Side-chain swaps in a nanobody against a HicB-like antitoxin

Our target was a bacterial protein containing a HicB-like antitoxin domain: MVDTAAARSALECGSEAAAAAALANGMRYVVIIEKGASSFGAYVPDLPGCAAVGETREEALRLIRKAVDLHVSSMREHGDPLPEPTSSTEYVQV

The binder began as this nanobody, numbered sequentially along its chain: QVQLVESGGGLVQAEGSLRLSCLVSGDISGYYNIGWYRQAPGKQREFVARITYNGYIEYADSVRGRFTISKDNSKKTLYLQMGSLQPEDTAVYYCRLLSFDDYWGQGTQVTVSS

Co-folded model of the target and the binder:
Amino acid sequence: MVDTAAARSALECGSEAAAAAALANGMRYVVIIEKGASSFGAYVPDLPGCAAVGETREEALRLIRKAVDLHVSSMREHGDPLPEPTSSTEYVQV
Amino acid sequence: QVQLVESGGGLVQAEGSLRLSCLVSGDISGYYNIGWYRQAPGKQREFVARITYNGYIEYADSVRGRFTISKDNSKKTLYLQMGSLQPEDTAVYYCRLLSFDDYWGQGTQVTVSS
């Protein structure tokens, strides 16, 4: 069973970073969202180079989903296997 | 840091064309979108067009089909080719680079006369 503490903590953190999943070919990839001074960044650790930025968290999520779709489509066009989703998130109390 | 310098603005007659350029200088770390916004007198600044980090291109509905955004990475220059210009396209046009930080140019005036 997936550790719900890490997933819950990532979703409950509303400030600088939160994880969300992106769907591709029935697989789920971790998305890391980073809050900037004037923006939100998103990237997918298991898909190097797959990143997006938006003015809001929702826009960053919309754009990272498009980026994942483009990334996966490019890999399939070139016959490359999709990387296994091996990343997860965790919080520790300080 | 990052600096954005727009050029190519001016006075043009309706139905005319104009090409704006935005020269990007400085060190950009990370991922970013780059695009064009405009502000007409007495109105709020509005989105025109952008190229996202992953290469996806978006246009405002009011300019789709008439404007074309492009970039030349070797020249570090973003372009906006504006065609079929109308008087309502009159505005100051701004280049914007949105990363974790938000960078704006000083703008270039486009005036479309009837």
């Amino acid at each position: 069973m997936v550790d719900t503490a890490a997933a819950r903590s990532a979703l409950e953190c509303g400030s600088e970073a939160a994880a969300a999943a992106a769907l591709a070919n029935g697989m789920r990839y971790v998305v890391i969202i980073e809050k900037g001074a004037s923006s939100f960044g998103a990237y997918v650790p298991d898909l190097p180079g797959c990143a997006a930025v938006g003015e809001t968290r929702e826009e960053a999520l919309r754009l990272i989903r498009k980026a994942v779709d483009l990334h996966v489509s490019s890999m399939r066009e070139h016959g490359d296997p999709l990387p296994e989703p091996t990343s997860s998130t965790e919080y520790v109390q300080v | 840091q990052v600096q954005l310098v727009e050029s190519g603005g001016g006075l043009v007659q309706a139905e005319g064309s104009l090409r704006l350029s935005c020269l990007v200088s400085g060190d950009i770390s990370g991922y970013y979108n780059i695009g064009w916004y405009r502000q007409a007198p007495g109105k709020q600044r509005e989105f025109v067009a952008r190229i996202t980090y992953n290469g996806y291109i978006e246009y405002a509905d009011s300019v789709r089909g008439r404007f074309t955004i492009s970039k030349d990475n070797s020249k570090k220059t973003l372009y906006l080719q504006m065609g079929s210009l109308q008087p309502e396209d009159t505005a100051v046009y701004y280049c914007r680079l949105l990363s974790f930080d938000d960078y704006w140019g000083q703008g270039t005036q486009v005036t479309v006369s009837s």

The target's site combined strands, including E34 and A51 to G54, loops carrying G36 to S39 and E55, and a helical face from E59 to L70. Every structure and change in binding here was computed, and none was measured. Each mutant was built on, and compared with, the best design so far, the incumbent.

We began with F100L in CDR3, where phenylalanine rested against the target's G36. The mutant was predicted to bind more tightly and became the incumbent. Leucine touched the target's E34 as well as G36 and made a backbone hydrogen bond with A37, perhaps because a smaller side chain let the loops settle together. The binder's D102 also gained a hydrogen bond to the target's S38.

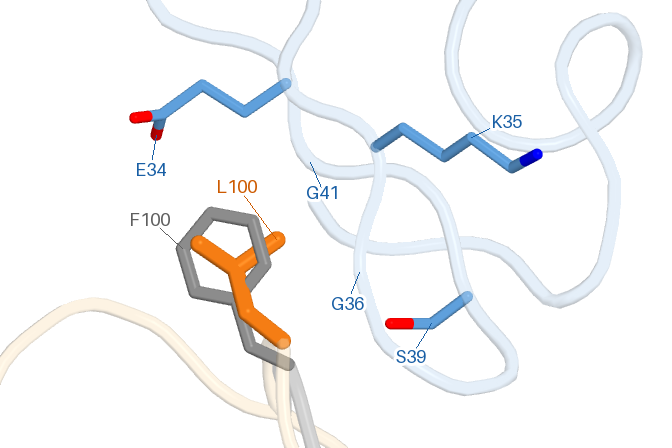
F100L near the target's E34 and G36, with the old side chain gray, the new one orange and target residues blue. Dashes in these pictures mark polar contacts in a single prediction; only those that persist from model to model count as bonds in the text.

Nearby, L98V shortened a leucine lying against the target's S39 and V53. The models suggested lower affinity. Valine only grazed those residues, apparently lacking the reach.

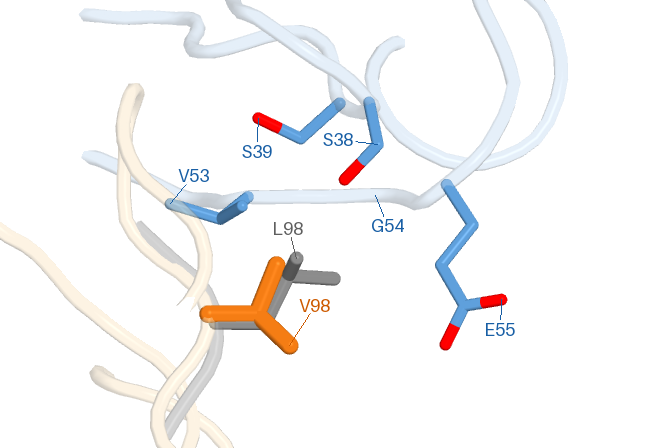
L98V beside the target's S39 and V53.

Y56W/L98V paired that swap with a change in CDR2, where tyrosine leaned on the target's K66. Predicted binding was far poorer, with no reliable placement of the binder. Since L98V alone had cost less, the bulky tryptophan probably added to the damage.

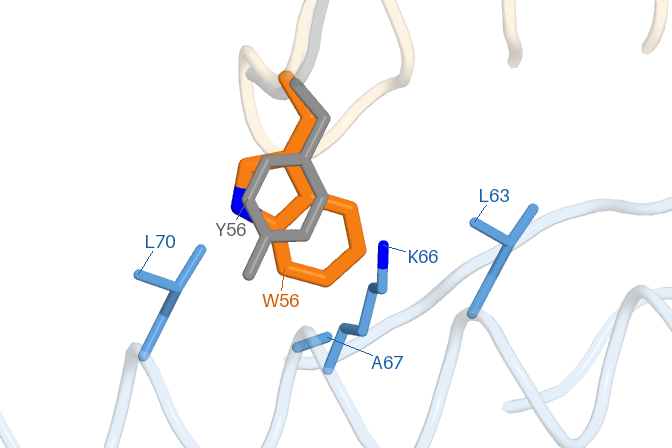
Y56W, laid onto the earlier pose, near the target's L63, K66 and L70.

Y32H/Y56R replaced that same tyrosine and another, in CDR1, that brushed the target's V53. The pair produced a large computed loss and an uncertain pose. Arginine beside the target's K66 might have been repelled, but neither swap was tested alone.

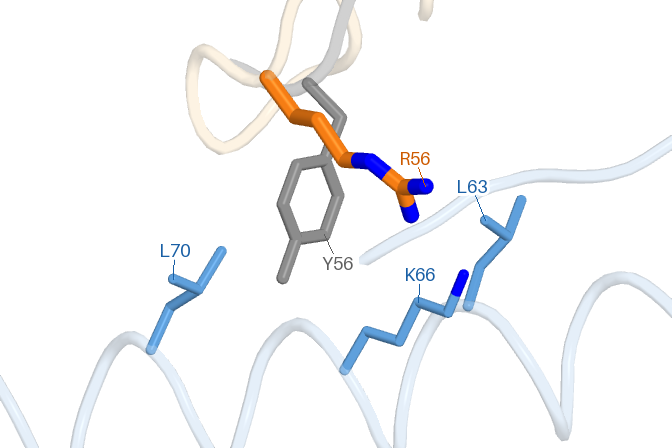
Y56R near the target's L63, K66 and L70.

R96H changed a CDR3 arginine that formed a salt bridge with the target's E55. The modelled binder became much weaker and found no convincing pose. Histidine, shorter and mostly uncharged, presumably could not keep the bridge.

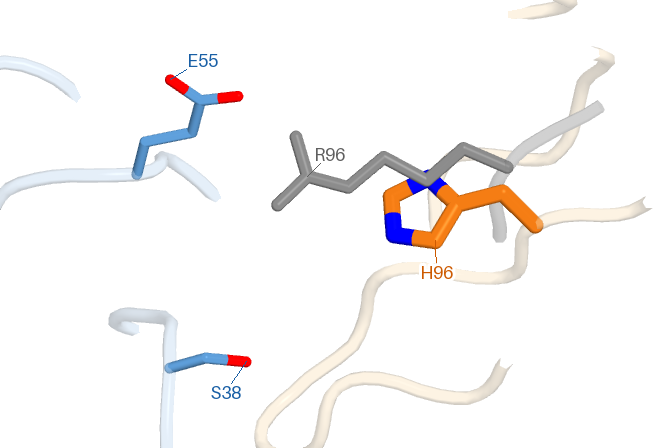
R96H near the target's S38 and E55.

D102F replaced the aspartate hydrogen-bonded to the target's S38. This mutant was expected to bind far less tightly, and its placement was unresolved. A large oily ring may have suited this polar edge poorly.

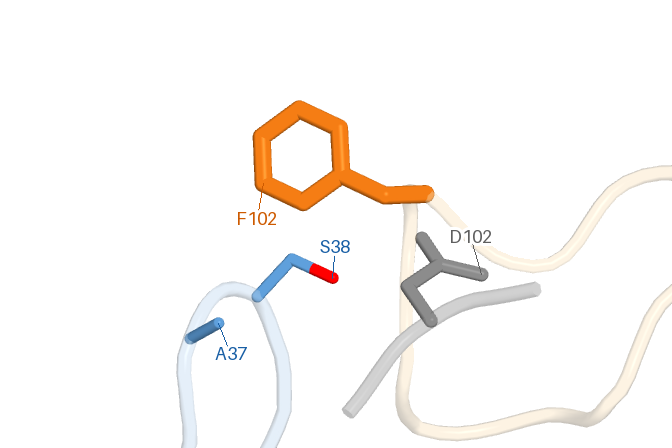
D102F, laid onto the earlier pose, beside the target's A37 and S38.

In CDR1, N33Y altered an asparagine that hydrogen-bonded to the backbone of the target's V53. Affinity appeared much lower in the calculation, which gave no trustworthy pose. Tyrosine was probably too large for a spot so near the strand.

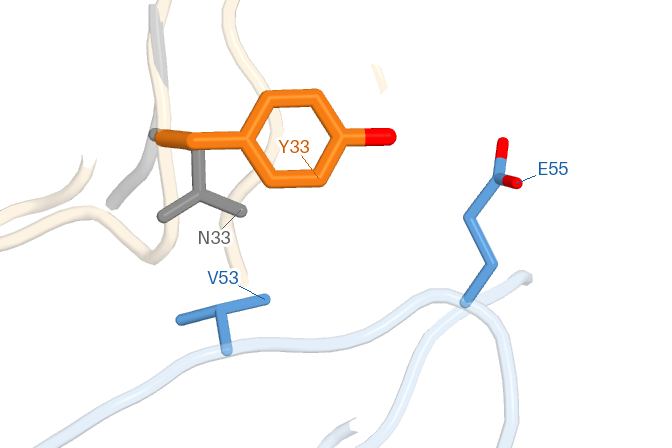
N33Y, laid onto the earlier pose, near the target's V53 and E55.

Next came Y31M. This CDR1 tyrosine lay across the target's G41, Y43, A51, A52 and V53 and hydrogen-bonded to E34. The prediction was far poorer binding, without a settled pose. Methionine offered neither the flat ring nor the hydroxyl, and either might have mattered.

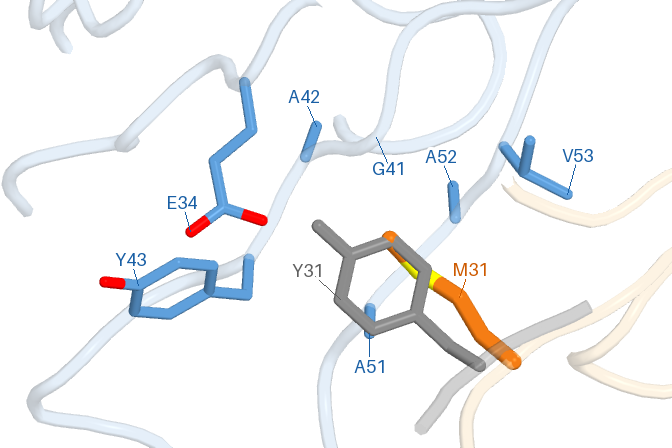
Y31M among the target's E34, G41, Y43 and V53.

Y31F kept the ring on that patch and removed only the hydroxyl, the partner of the target's E34. It produced a large predicted loss, again with no dependable pose. The ring alone, it seemed, was not enough.

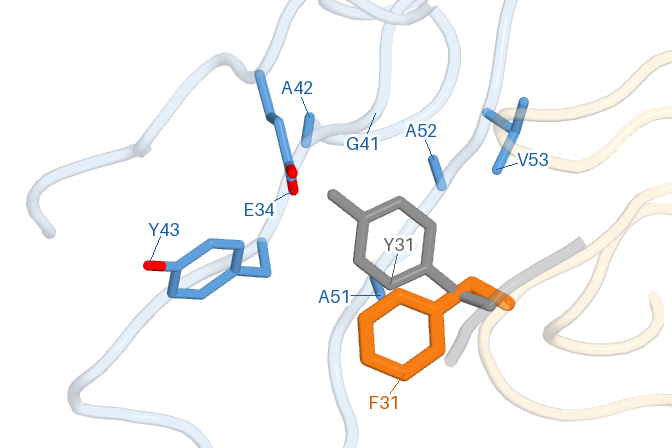
Y31F among the target's E34, G41, Y43 and V53.

R50K/L98T changed a CDR2 arginine, bridged to the target's E59 and close to R62, along with the leucine on S39 and V53. The computed binder became much weaker and could not be placed with confidence. Lysine kept the charge with a different geometry, and threonine was short and polar, so either could have been responsible.

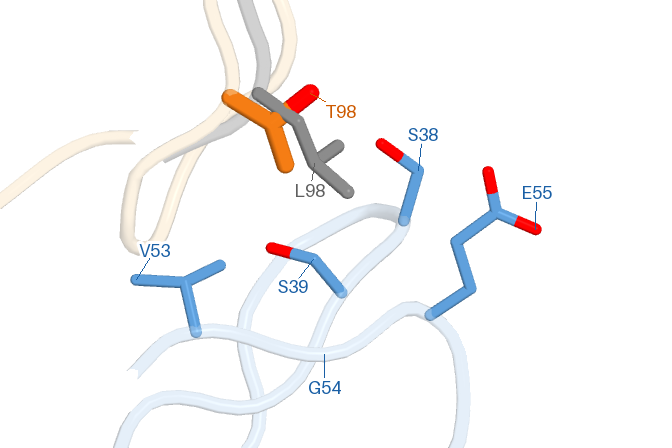
L98T near the target's S39, V53 and E55.

N54F swapped a CDR2 asparagine that touched the target's A67. The mutant was predicted to bind far more tightly and took over as incumbent. Phenylalanine nestled among the target's A52, L63, K66, A67 and L70, probably filling a largely hydrophobic hollow between strand and helix.

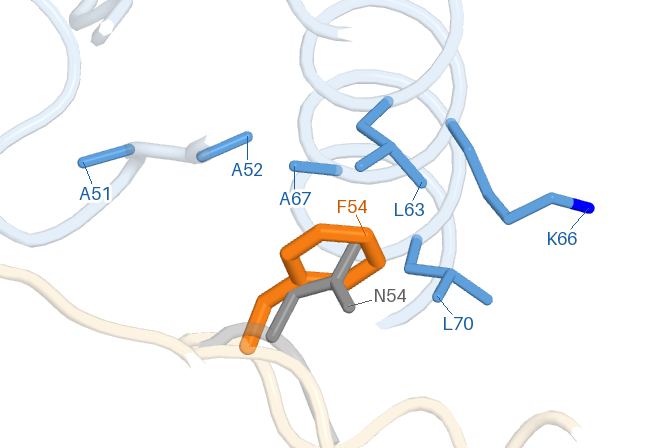
N54F among the target's A52, L63, K66, A67 and L70.

Next door, Y53S removed a ring that rested on the target's A51. Modelled affinity came out lower. Serine hydrogen-bonded to the backbone of A51, and the binder's L100 gained a backbone bond to the target's S39, but these apparently did not repay the lost packing.

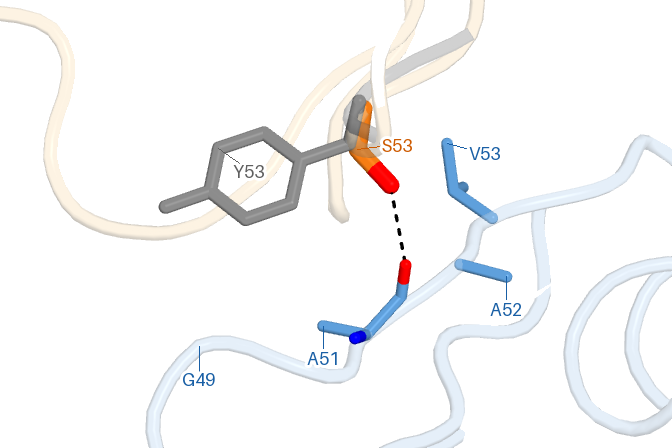
Y53S beside the target's A51 and A52.

T52L/Y53S combined that swap with replacement of a threonine that scarcely reached the target's L63. The calculation suggested better binding, and the pair was carried forward. Leucine now pressed against L63, and the binder's Y56 reached the target's L70. The bonds seen with serine alone recurred, while the binder's D102 let go of the target's S38, so that bond seemed dispensable. Because Y53S alone had hurt, the gain was most likely owed to leucine, at least with serine beside it.

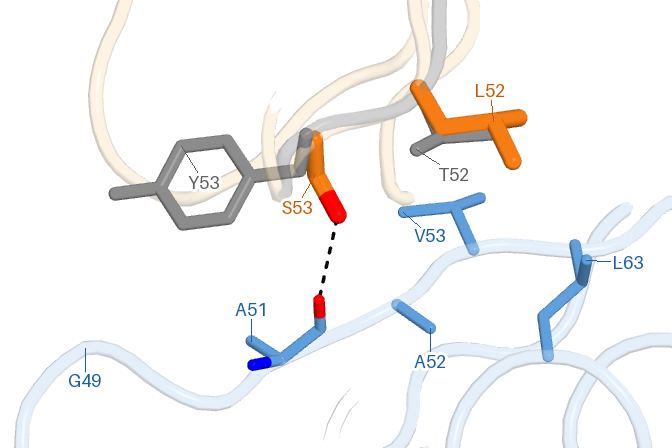
T52L/Y53S near the target's A51 and L63.

Y31M was then tried on this incumbent, whose tyrosine kept its earlier contacts and also hydrogen-bonded to the backbone of the target's A42. The swap produced a large predicted loss. Methionine held no lasting contact, and the binder's F54 slid from the target's A52, L63 and K66 toward C50 and H71. The tyrosine seemed to hold the whole binder in register.

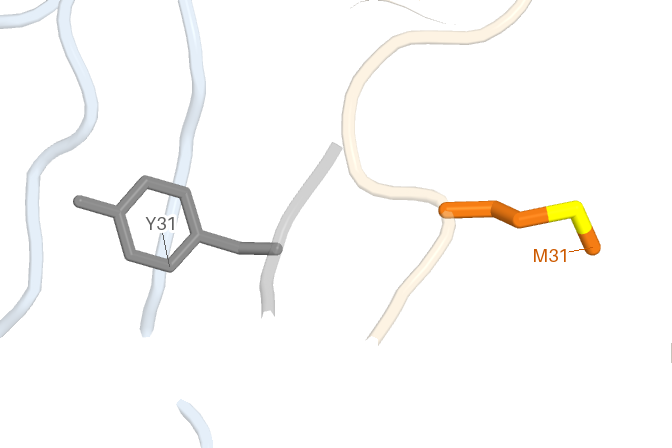
Y31M, with the old binder laid onto the new pose.

L98I exchanged the leucine on the target's S39 and V53 for its isomer. The binder became weaker in the models. Isoleucine kept both contacts, but the hydrogen bonds from the binder's Y31 to the target's A42 backbone and from L100 to the target's S39 disappeared. Like valine and threonine, isoleucine branches next to the backbone, a shape that may have fitted poorly here.

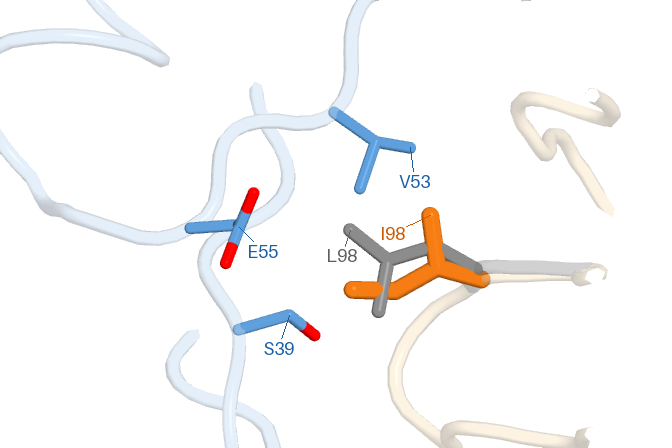
L98I near the target's S39, V53 and E55.

I34L/Y56V changed a CDR1 isoleucine with no persistent target contact and the tyrosine on the target's K66 and L70. The mutant was expected to bind about as well as the incumbent, which stayed. The new leucine remained off the interface, valine kept K66 but lost L70, and the binder's D102 regained the target's S38. A ring at binder position 56 thus appeared optional, though the changes could have offset each other.

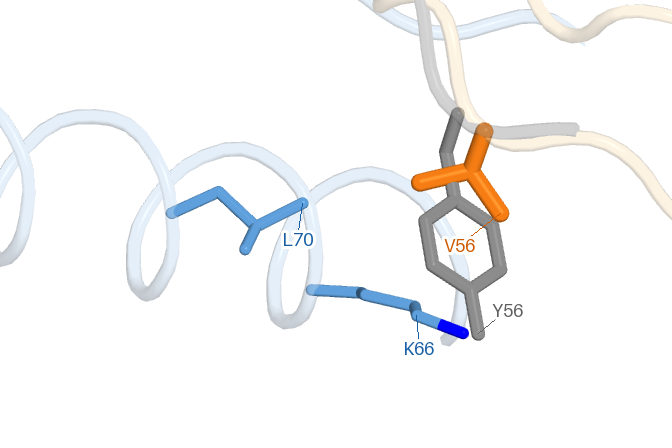
Y56V near the target's K66 and L70.

Y31L put leucine in place of the tyrosine that covered the target's strands and bonded to E34 and A42. Predicted affinity was far lower. Leucine touched only the target's A51, and CDR3 shifted, with L98 leaving the target's V53 and L100 leaving E34 and G36. Hydrophobic bulk apparently could not replace a ring tipped with a hydroxyl.

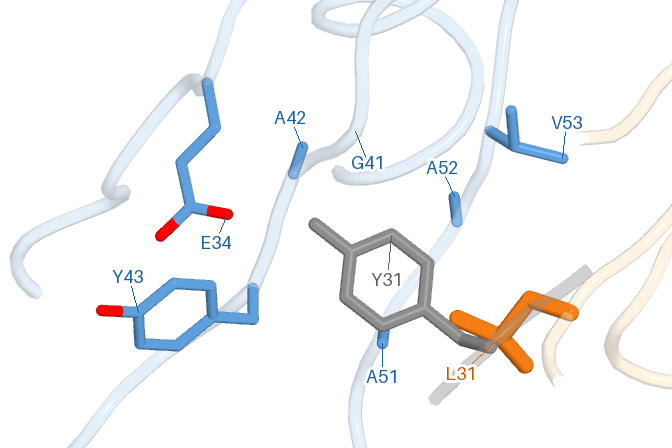
Y31L among the target's E34, Y43, A51 and V53.

The best design overall carried T52L/Y53S/N54F/F100L. It had a confidently modelled interface and was predicted to bind far better than the start: QVQLVESGGGLVQAEGSLRLSCLVSGDISGYYNIGWYRQAPGKQREFVARILSFGYIEYADSVRGRFTISKDNSKKTLYLQMGSLQPEDTAVYYCRLLSLDDYWGQGTQVTVSS

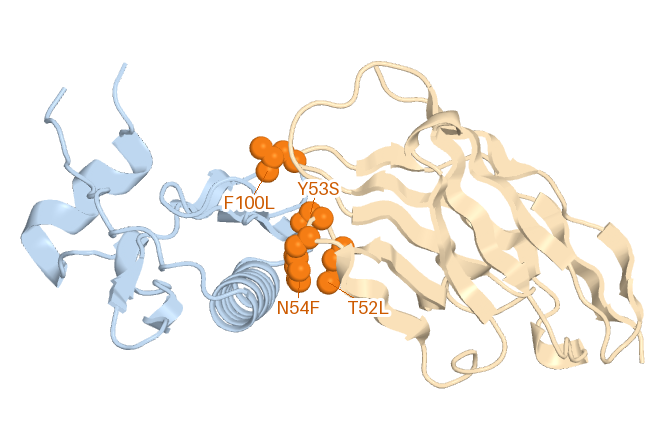
The final complex, with the target pale blue, the binder pale orange and side chains that differ from the start as orange spheres.

So what did this target want? Along its strands, the predictions favored tyrosine at binder position 31, with the ring on the sheet and the hydroxyl reaching the target's E34. Against its helix they favored hydrophobic side chains, above all F54 in the hollow, along with L52 on the target's L63. The binder's S53 was accepted only in company with L52, and position 56 appeared to tolerate valine.

Toward the target's loops, they favored leucine at binder positions 98 and 100. They also favored keeping the binder's N33 on the target's V53 backbone and R96 paired with the target's E55. The binder's R50 kept its bridge to the target's E59, but was never varied alone.

The swaps to avoid, on these predictions, were phenylalanine, methionine or leucine at binder position 31, side chains branched next to the backbone at 98, histidine at 96, and bulky rings at 33 and 102. Tryptophan and arginine at 56 were suspect too, although each was seen only alongside another swap.